# Side-chain swaps in a minibinder against a Perkinsus glutathione S-transferase

## The target surface

The binder covered a patch of *Perkinsus* glutathione S-transferase where two helices and their neighboring loops came together. Nonpolar side chains made up much of this surface, interspersed with lysines, serines and a tyrosine that offered partners for salt bridges and hydrogen bonds.

Target sequence: MVLKVHYFDALNRGEPIRLALAISGIKFEDVRIKPDDWPVKKAANVYPMNQLPVLEFEDGTMATQSTAILRYVGSLKPSIGLYPADILQRLRVDEMLGIVTDIHAKIGATVLMTDEAQKAAARKDLAEKTLPFYFTRIEKIMGGHKFSAGDSLTIADLDLVGVIEWLAAGVLTGIPADIIDGFPKLVTLRKLVGEVPAVSYWREKREVMPQ

Starting minibinder, 94 residues: KKVTRKEYEENEKILDDVFDRLTLYFFGGKPLDVPELIKELKEAVRNLGIELTPEAVELLSKGEYTEEDLKDTVGLIMDIFPEMSSPEFYKNIQ

Here is the predicted structure of the unmutated complex.
Amino acid sequence: MVLKVHYFDALNRGEPIRLALAISGIKFEDVRIKPDDWPVKKAANVYPMNQLPVLEFEDGTMATQSTAILRYVGSLKPSIGLYPADILQRLRVDEMLGIVTDIHAKIGATVLMTDEAQKAAARKDLAEKTLPFYFTRIEKIMGGHKFSAGDSLTIADLDLVGVIEWLAAGVLTGIPADIIDGFPKLVTLRKLVGEVPAVSYWREKREVMPQ
Amino acid sequence: KKVTRKEYEENEKILDDVFDRLTLYFFGGKPLDVPELIKELKEAVRNLGIELTPEAVELLSKGEYTEEDLKDTVGLIMDIFPEMSSPEFYKNIQ
Repeated sequence: MVLKVHYFDALNRGEPIRLALAISGIKFEDVRIKPDDWPVKKAANVYPMNQLPVLEFEDGTMATQSTAILRYVGSLKPSIGLYPADILQRLRVDEMLGIVTDIHAKIGATVLMTDEAQKAAARKDLAEKTLPFYFTRIEKIMGGHKFSAGDSLTIADLDLVGVIEWLAAGVLTGIPADIIDGFPKLVTLRKLVGEVPAVSYWREKREVMPQ
Repeated sequence: KKVTRKEYEENEKILDDVFDRLTLYFFGGKPLDVPELIKELKEAVRNLGIELTPEAVELLSKGEYTEEDLKDTVGLIMDIFPEMSSPEFYKNIQ
């Protein structure tokens, strides 16, 4: 009787949801969709919006939208408090989730470009201007706090670290894999999240799973 | 290894609580009564009829627990949760 997380065999928007479940000690099935299978599933209209991620409930009903799913999962274990009940704290989490969504949109716009010269120029602008702007402002928002939305780990940190890990993987041509190194609060946040035992264990198990 | 539904639910709650206390110790700064936590974990595993690997038996039999041992305990519980949800485990619930 478990939740199922459907996503590509990738980290990106799926991994924050998986980490939130793992940290909360919530049982789930990690359903990974292969690239060859995705066109078939789209043609069959398997998923509500023909988009991933999807959270599937025990009765087979499905929820969509990565941040909606993340808020739901973050609410399932109030004692852990990944999505806090206090309305001001919740505002700070939602604010940061929105900022991360905007970052994804900026990067995603370059992924869709087909003109190689235009894409290279957009990626250079991302690396030199846009991403440093967001990261500088995020560090100002963090202020003296260790976490992106306050003094405690939240789903906002998982979502933000998801972008950080994507950039650090070096898979975005024209964007240095070490781009985050100039942002010491974000470097520290990445380390803090990685040191959560459930996160480190999940990542270790992930690396030994067949791909 | 016959387990009633009431026993399943009661011991699942204990495992959830043990996991939460470990999690809050590591990132919430909450104190942890390690001997009590290990005792509760061992009792829940026994009551659920879960067979542990030799490595897990060794882990739960230590007299002193390092921070790394407590991280390994989190991993052990994370391995138990899928087993408890398996069709084969459910067949043993009365």

The starting design engaged the target through binder helices 1 and 4. Helix 1 lay against target residues I23 to K27 and the loop carrying K77 and I80, and it also reached L153 and P197. Helix 4 covered the target helix bearing P197, A198, Y201 and K205, with binder F81 resting on target G25 and K27.

All structures and outcomes reported here were computed predictions, and none was measured in a laboratory. Each candidate carried one swap in the binder and was compared with the best design up to that point, called the reference.

## The target helix from P197 to K205

Following F26I, the predicted affinity of the binder decreased sharply relative to the starting design. Binder F26, in helix 1, had rested against target P197, whereas the isoleucine candidate could not be placed on the target with confidence. Aromatic rings often stack well on proline, and a shorter, branched side chain probably could not supply the same flat face.

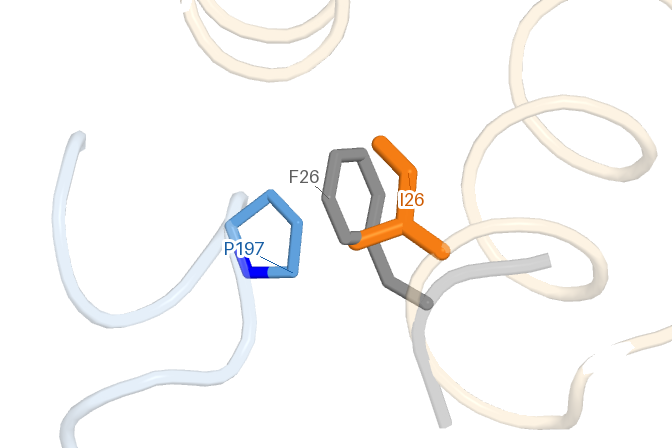
The F26I swap beside target P197, with the old side chain in gray, the new one in orange and the target in blue. Dashes in these pictures mark polar contacts in a single prediction; the discussion ignores those that don't recur across predictions.

Introduced into the same reference, D79T was a setback for predicted binding. Binder D79, in helix 4, had lain against target Y201, hydrogen-bonded to it and formed a salt bridge with target K205. With threonine, no reliable arrangement of the complex emerged. Threonine can form hydrogen bonds but has no charge and less reach, so loss of the carboxylate was a plausible cause.

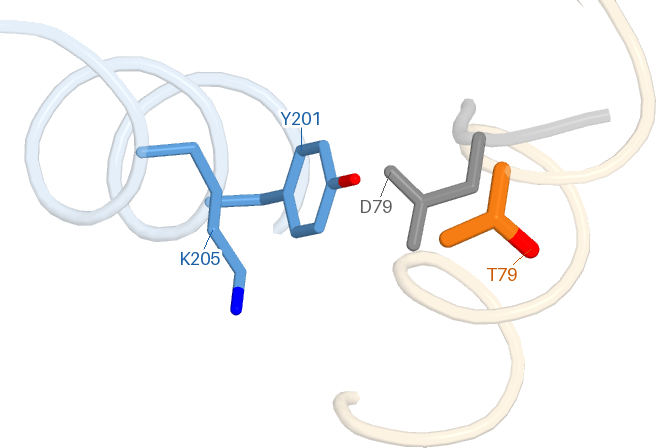
The D79T swap, shown with target Y201 and K205.

The binder bearing V74W was predicted to hold the target far less well than the reference. The small valine in helix 4 had fitted against target P197 and A198, and its replacement left the binding mode uncertain. The much larger indole probably lacked room where the two helices approached each other. The starting design remained the reference.

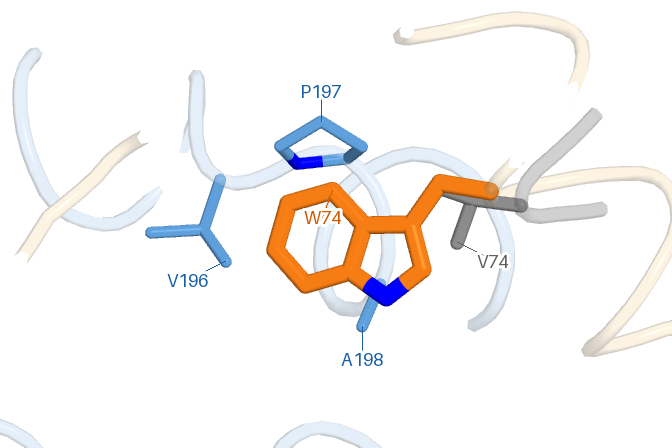
The V74W swap near target V196, P197 and A198.

## The I80 loop and the neighboring helix

The effect of G28R on predicted binding was positive. Glycine at this helix 1 position had made no consistent contact, whereas arginine donated a hydrogen bond to the backbone of target I80. The adjacent binder residue, F27, also gained packing against target I80 and L82. Arginine is long enough to reach backbone carbonyls across a gap, and this link may have settled the helix against the loop. The candidate became the reference.

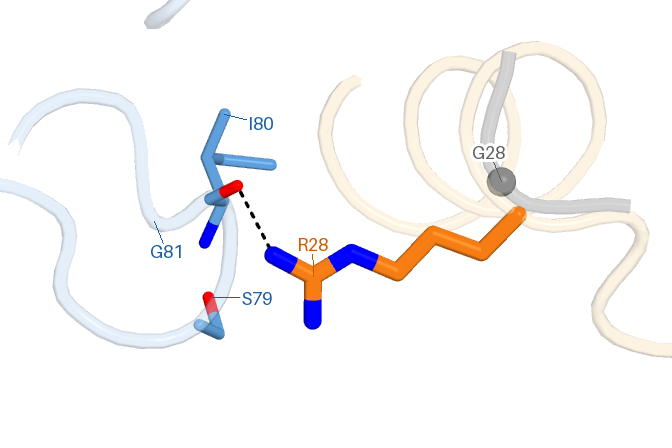
The G28R swap alongside target S79, I80 and G81.

L24Y amounted to a large setback for modelled binding. Binder L24, one helical turn from R28, had made nonpolar contact with target I80, but the tyrosine candidate had no dependable placement. Leucine suits an aliphatic partner such as isoleucine, and a longer, rigid ring with a polar tip may have been hard to accommodate beside the loop. L24 was retained.

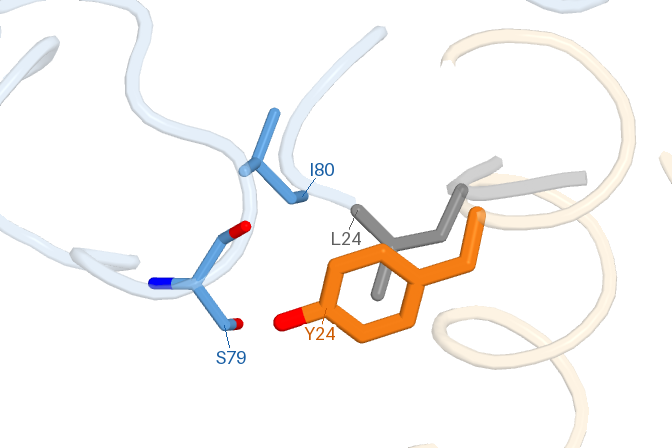
The L24Y swap next to target S79 and I80.

When D79Q was introduced into the reference, predicted binding declined. The aspartate had both hydrogen-bonded to and leaned against target Y201, while glutamine only grazed that residue. Binder M78 also lost its contact with target W202. A longer, neutral amide apparently failed to reproduce the geometry of the short carboxylate, and the swap was dropped.

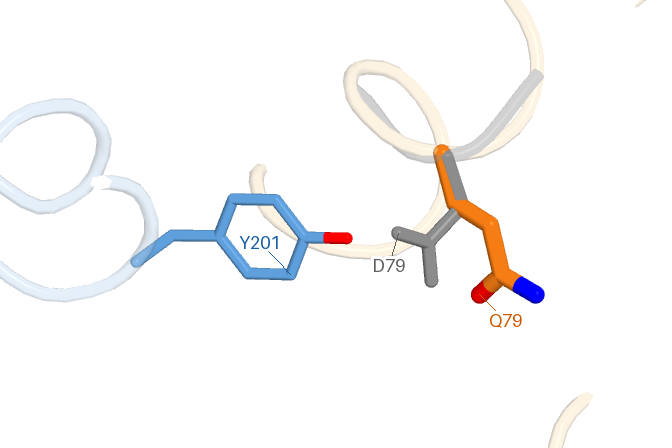
The D79Q swap, shown with target Y201.

Computed affinity decreased following F26Y. Tyrosine sat against target P197 as phenylalanine had, but packing was lost elsewhere, between binder E12 and target K27 and between binder M78 and target W202. The local contact did not explain the result, although the added hydroxyl might have shifted the seating of the binder. F26 stayed in place.

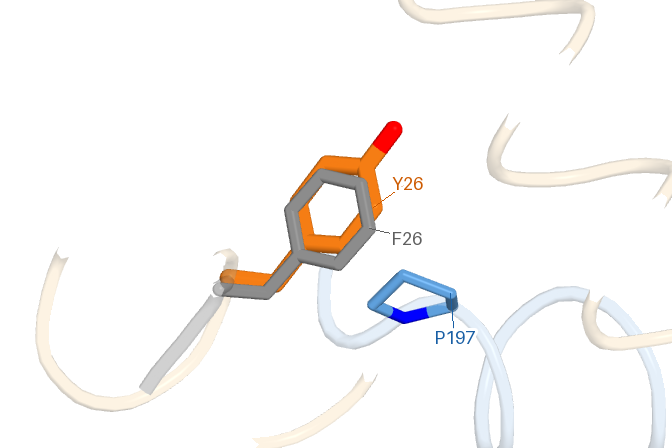
The F26Y swap beside target P197.

Introduced into helix 1, D20E was an improvement for predicted binding. Binder D20 had formed a salt bridge with target K77 and touched target I80, and glutamate exchanged these contacts for a hydrogen bond to target S79. Binder L24 and F27 also lost packing against target I80 and L82, respectively. The extra methylene may have given the carboxylate a better reach toward the loop, but the contacts alone did not account for the gain. The G28R/D20E design became the reference.

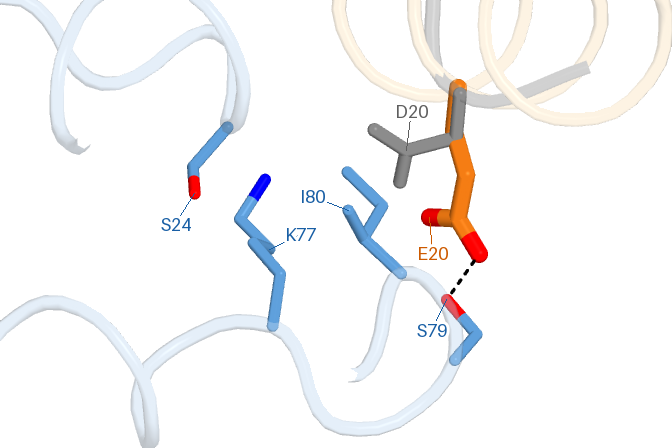
The D20E swap among target S24, K77, S79 and I80.

The binder bearing D79V was expected to bind less well than this new reference. The hydrogen bond and packing between binder D79 and target Y201 disappeared, and valine found no lasting partner. Threonine, glutamine and valine differ in size and polarity, yet all fell short here. Their shared lack of a carboxylate was the simplest explanation, and D79 was kept.

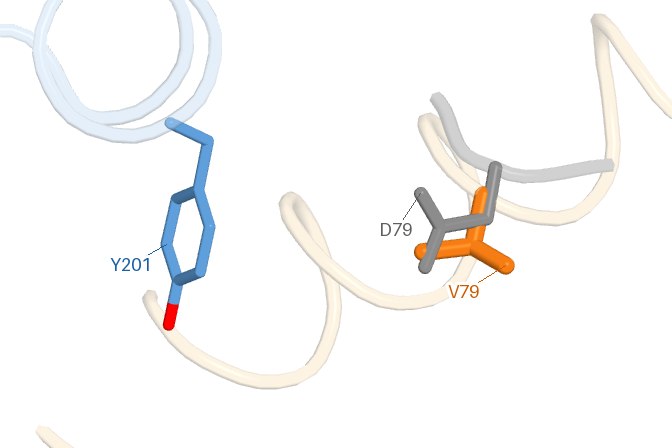
The D79V swap near target Y201.

The effect of F26D on predicted binding was strongly negative. The swap removed the ring that had covered target P197, and the complex could no longer be modelled reliably. Aspartate offers little nonpolar surface and is costly to shield from water. Together with the isoleucine and tyrosine candidates, this suggested a preference for a side chain that was both aromatic and wholly nonpolar.

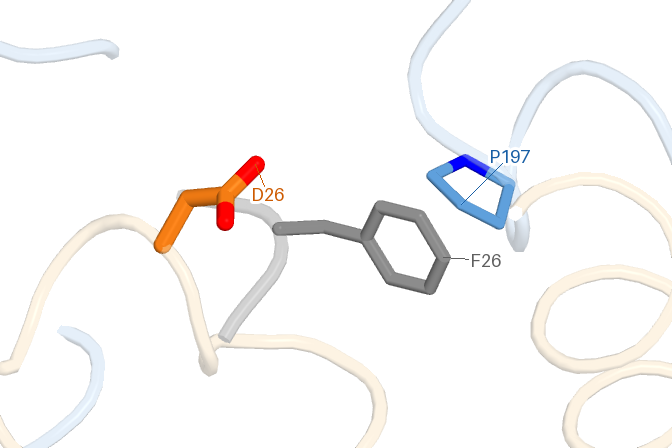
The F26D swap beside target P197, with the variant laid onto the pose of the earlier design.

E20S represented a setback for computed binding. Binder E20 had hydrogen-bonded to target S79, whereas serine made only marginal contact with target I80. The salt bridge between binder D16 and target K27 was lost as well. Serine was probably too short to reach S79, in keeping with the advantage of glutamate over aspartate, although the missing charge could also have mattered. E20 was retained.

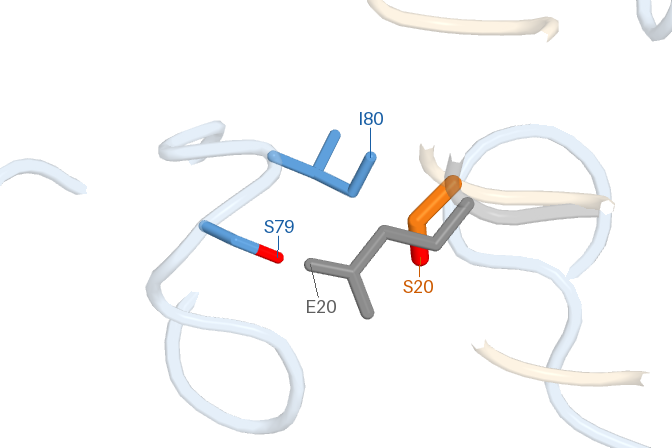
The E20S swap, shown with target S79 and I80.

## The A22 to G25 segment and adjoining nonpolar surface

When F19P was introduced into the reference, predicted binding declined steeply. Binder F19 had lain across target S24 and G25, and the proline candidate had no well-defined position on the target. Proline removed the aromatic surface and, lacking a backbone amide hydrogen, may also have distorted helix 1. This candidate could not separate the two effects.

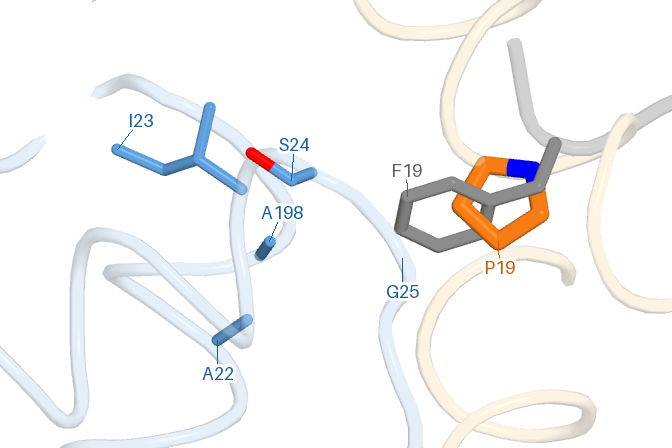
The F19P swap near target A22, I23, S24, G25 and A198.

Following F19L, modelled affinity decreased greatly relative to the reference. Leucine kept the contact with target G25 but not the one with S24. Binder L24 regained target I80, while binder V74, M78 and F81 lost their packing against target A198, W202 and G25, respectively. Because leucine is well suited to helices, loss of the ring was the likelier common cause for both swaps at this position. The broad face of F19 may have helped to seat helix 4 as well, and it was kept.

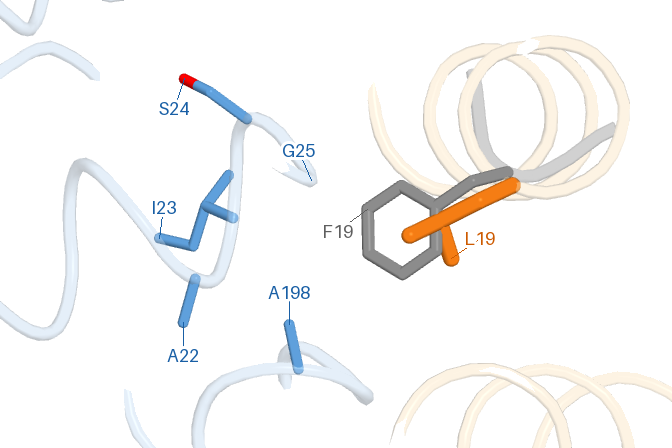
The F19L swap, shown with target A22, I23, S24, G25 and A198.

Introduced into the same reference, F27I was an improvement for predicted binding. Binder F27 had touched target I23, I80, L153 and V196, and isoleucine retained only V196. However, binder L24 recovered its packing against target I80, and binder R28 gained a hydrogen bond to the backbone of target L153. The smaller side chain may have let its neighbors approach more closely, outweighing the contacts it gave up. F27I joined G28R and D20E in the reference.

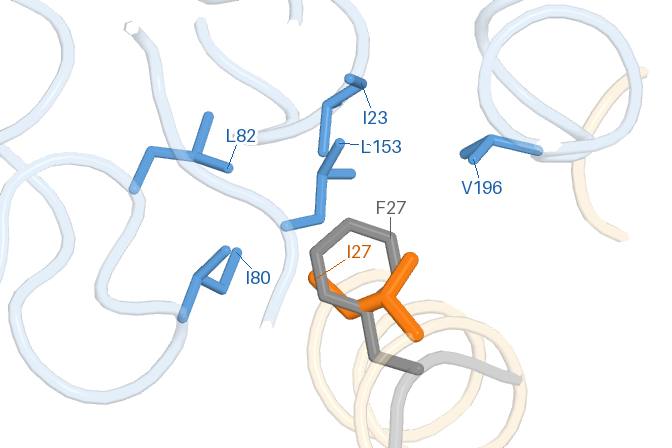
The F27I swap among target I23, I80, L82, L153 and V196.

The binder bearing M78Y was predicted to bind far more weakly than the reference. Binder M78, in helix 4, had nestled against target A198, Y201 and W202, whereas tyrosine met target A22 instead. Binder D16 lost its salt bridge with target K27, and binder F19 and V74 lost contact with target S24 and A198, respectively. Flexible methionine could probably follow a contour that the rigid ring could not, with the mismatch spreading to both binder helices. The swap was not carried forward.

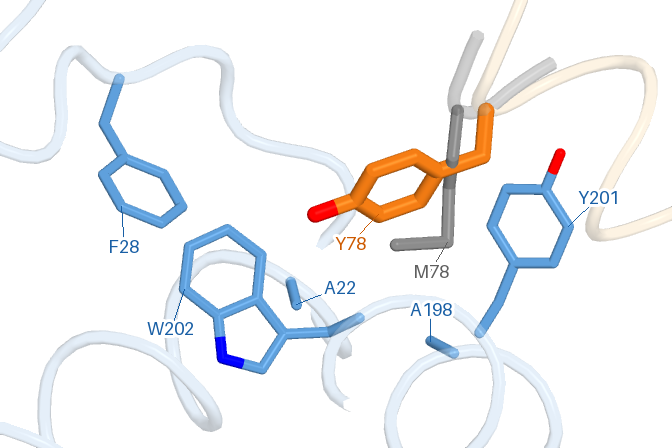
The M78Y swap near target A22, F28, A198, Y201 and W202.

## The interface as a whole

The best design overall carried D20E/F27I/G28R. Its predicted binding was far better than that of the starting design, and its interface was modelled with confidence.

Final sequence: KKVTRKEYEENEKILDDVFERLTLYFIRGKPLDVPELIKELKEAVRNLGIELTPEAVELLSKGEYTEEDLKDTVGLIMDIFPEMSSPEFYKNIQ

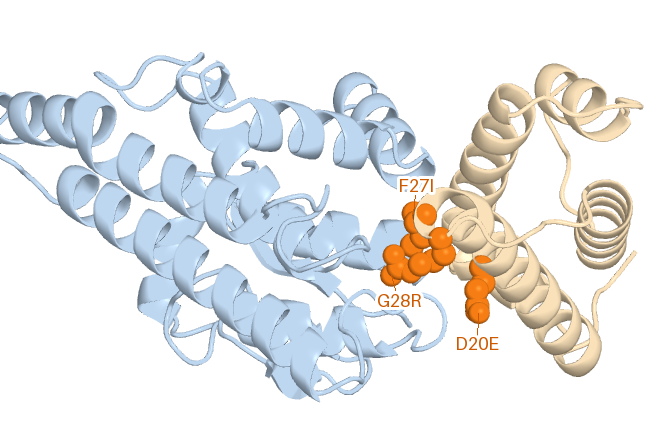
The whole final complex, with the target in pale blue, the binder in pale orange and the side chains that differ from the start as orange spheres.

The predictions favored a closely fitted nonpolar core. In binder helix 1, this meant phenylalanine at position 19 over target S24 and G25, phenylalanine at 26 on target P197, leucine at 24 against target I80, and the more compact isoleucine at 27 beside target V196. In helix 4, it meant a small valine at 74 against target P197 and A198, and a flexible methionine at 78 against target A198, Y201 and W202.

Around this core, the predictions favored charged side chains of suitable length. In the final design, binder R28 hydrogen-bonded to the backbone of target I80, G81 and L153, binder E20 reached target S79 while touching I80, and binder D79 paired with target Y201 and K205. Binder E12 and D16 formed salt bridges with target K27, although neither position was varied.

The changes to avoid, according to the predictions, were bulky aromatic rings at binder positions 24, 74 and 78, loss of the ring at 19 or 26, added polarity at 26, a side chain shorter than glutamate at 20, and a neutral replacement for the aspartate at 79.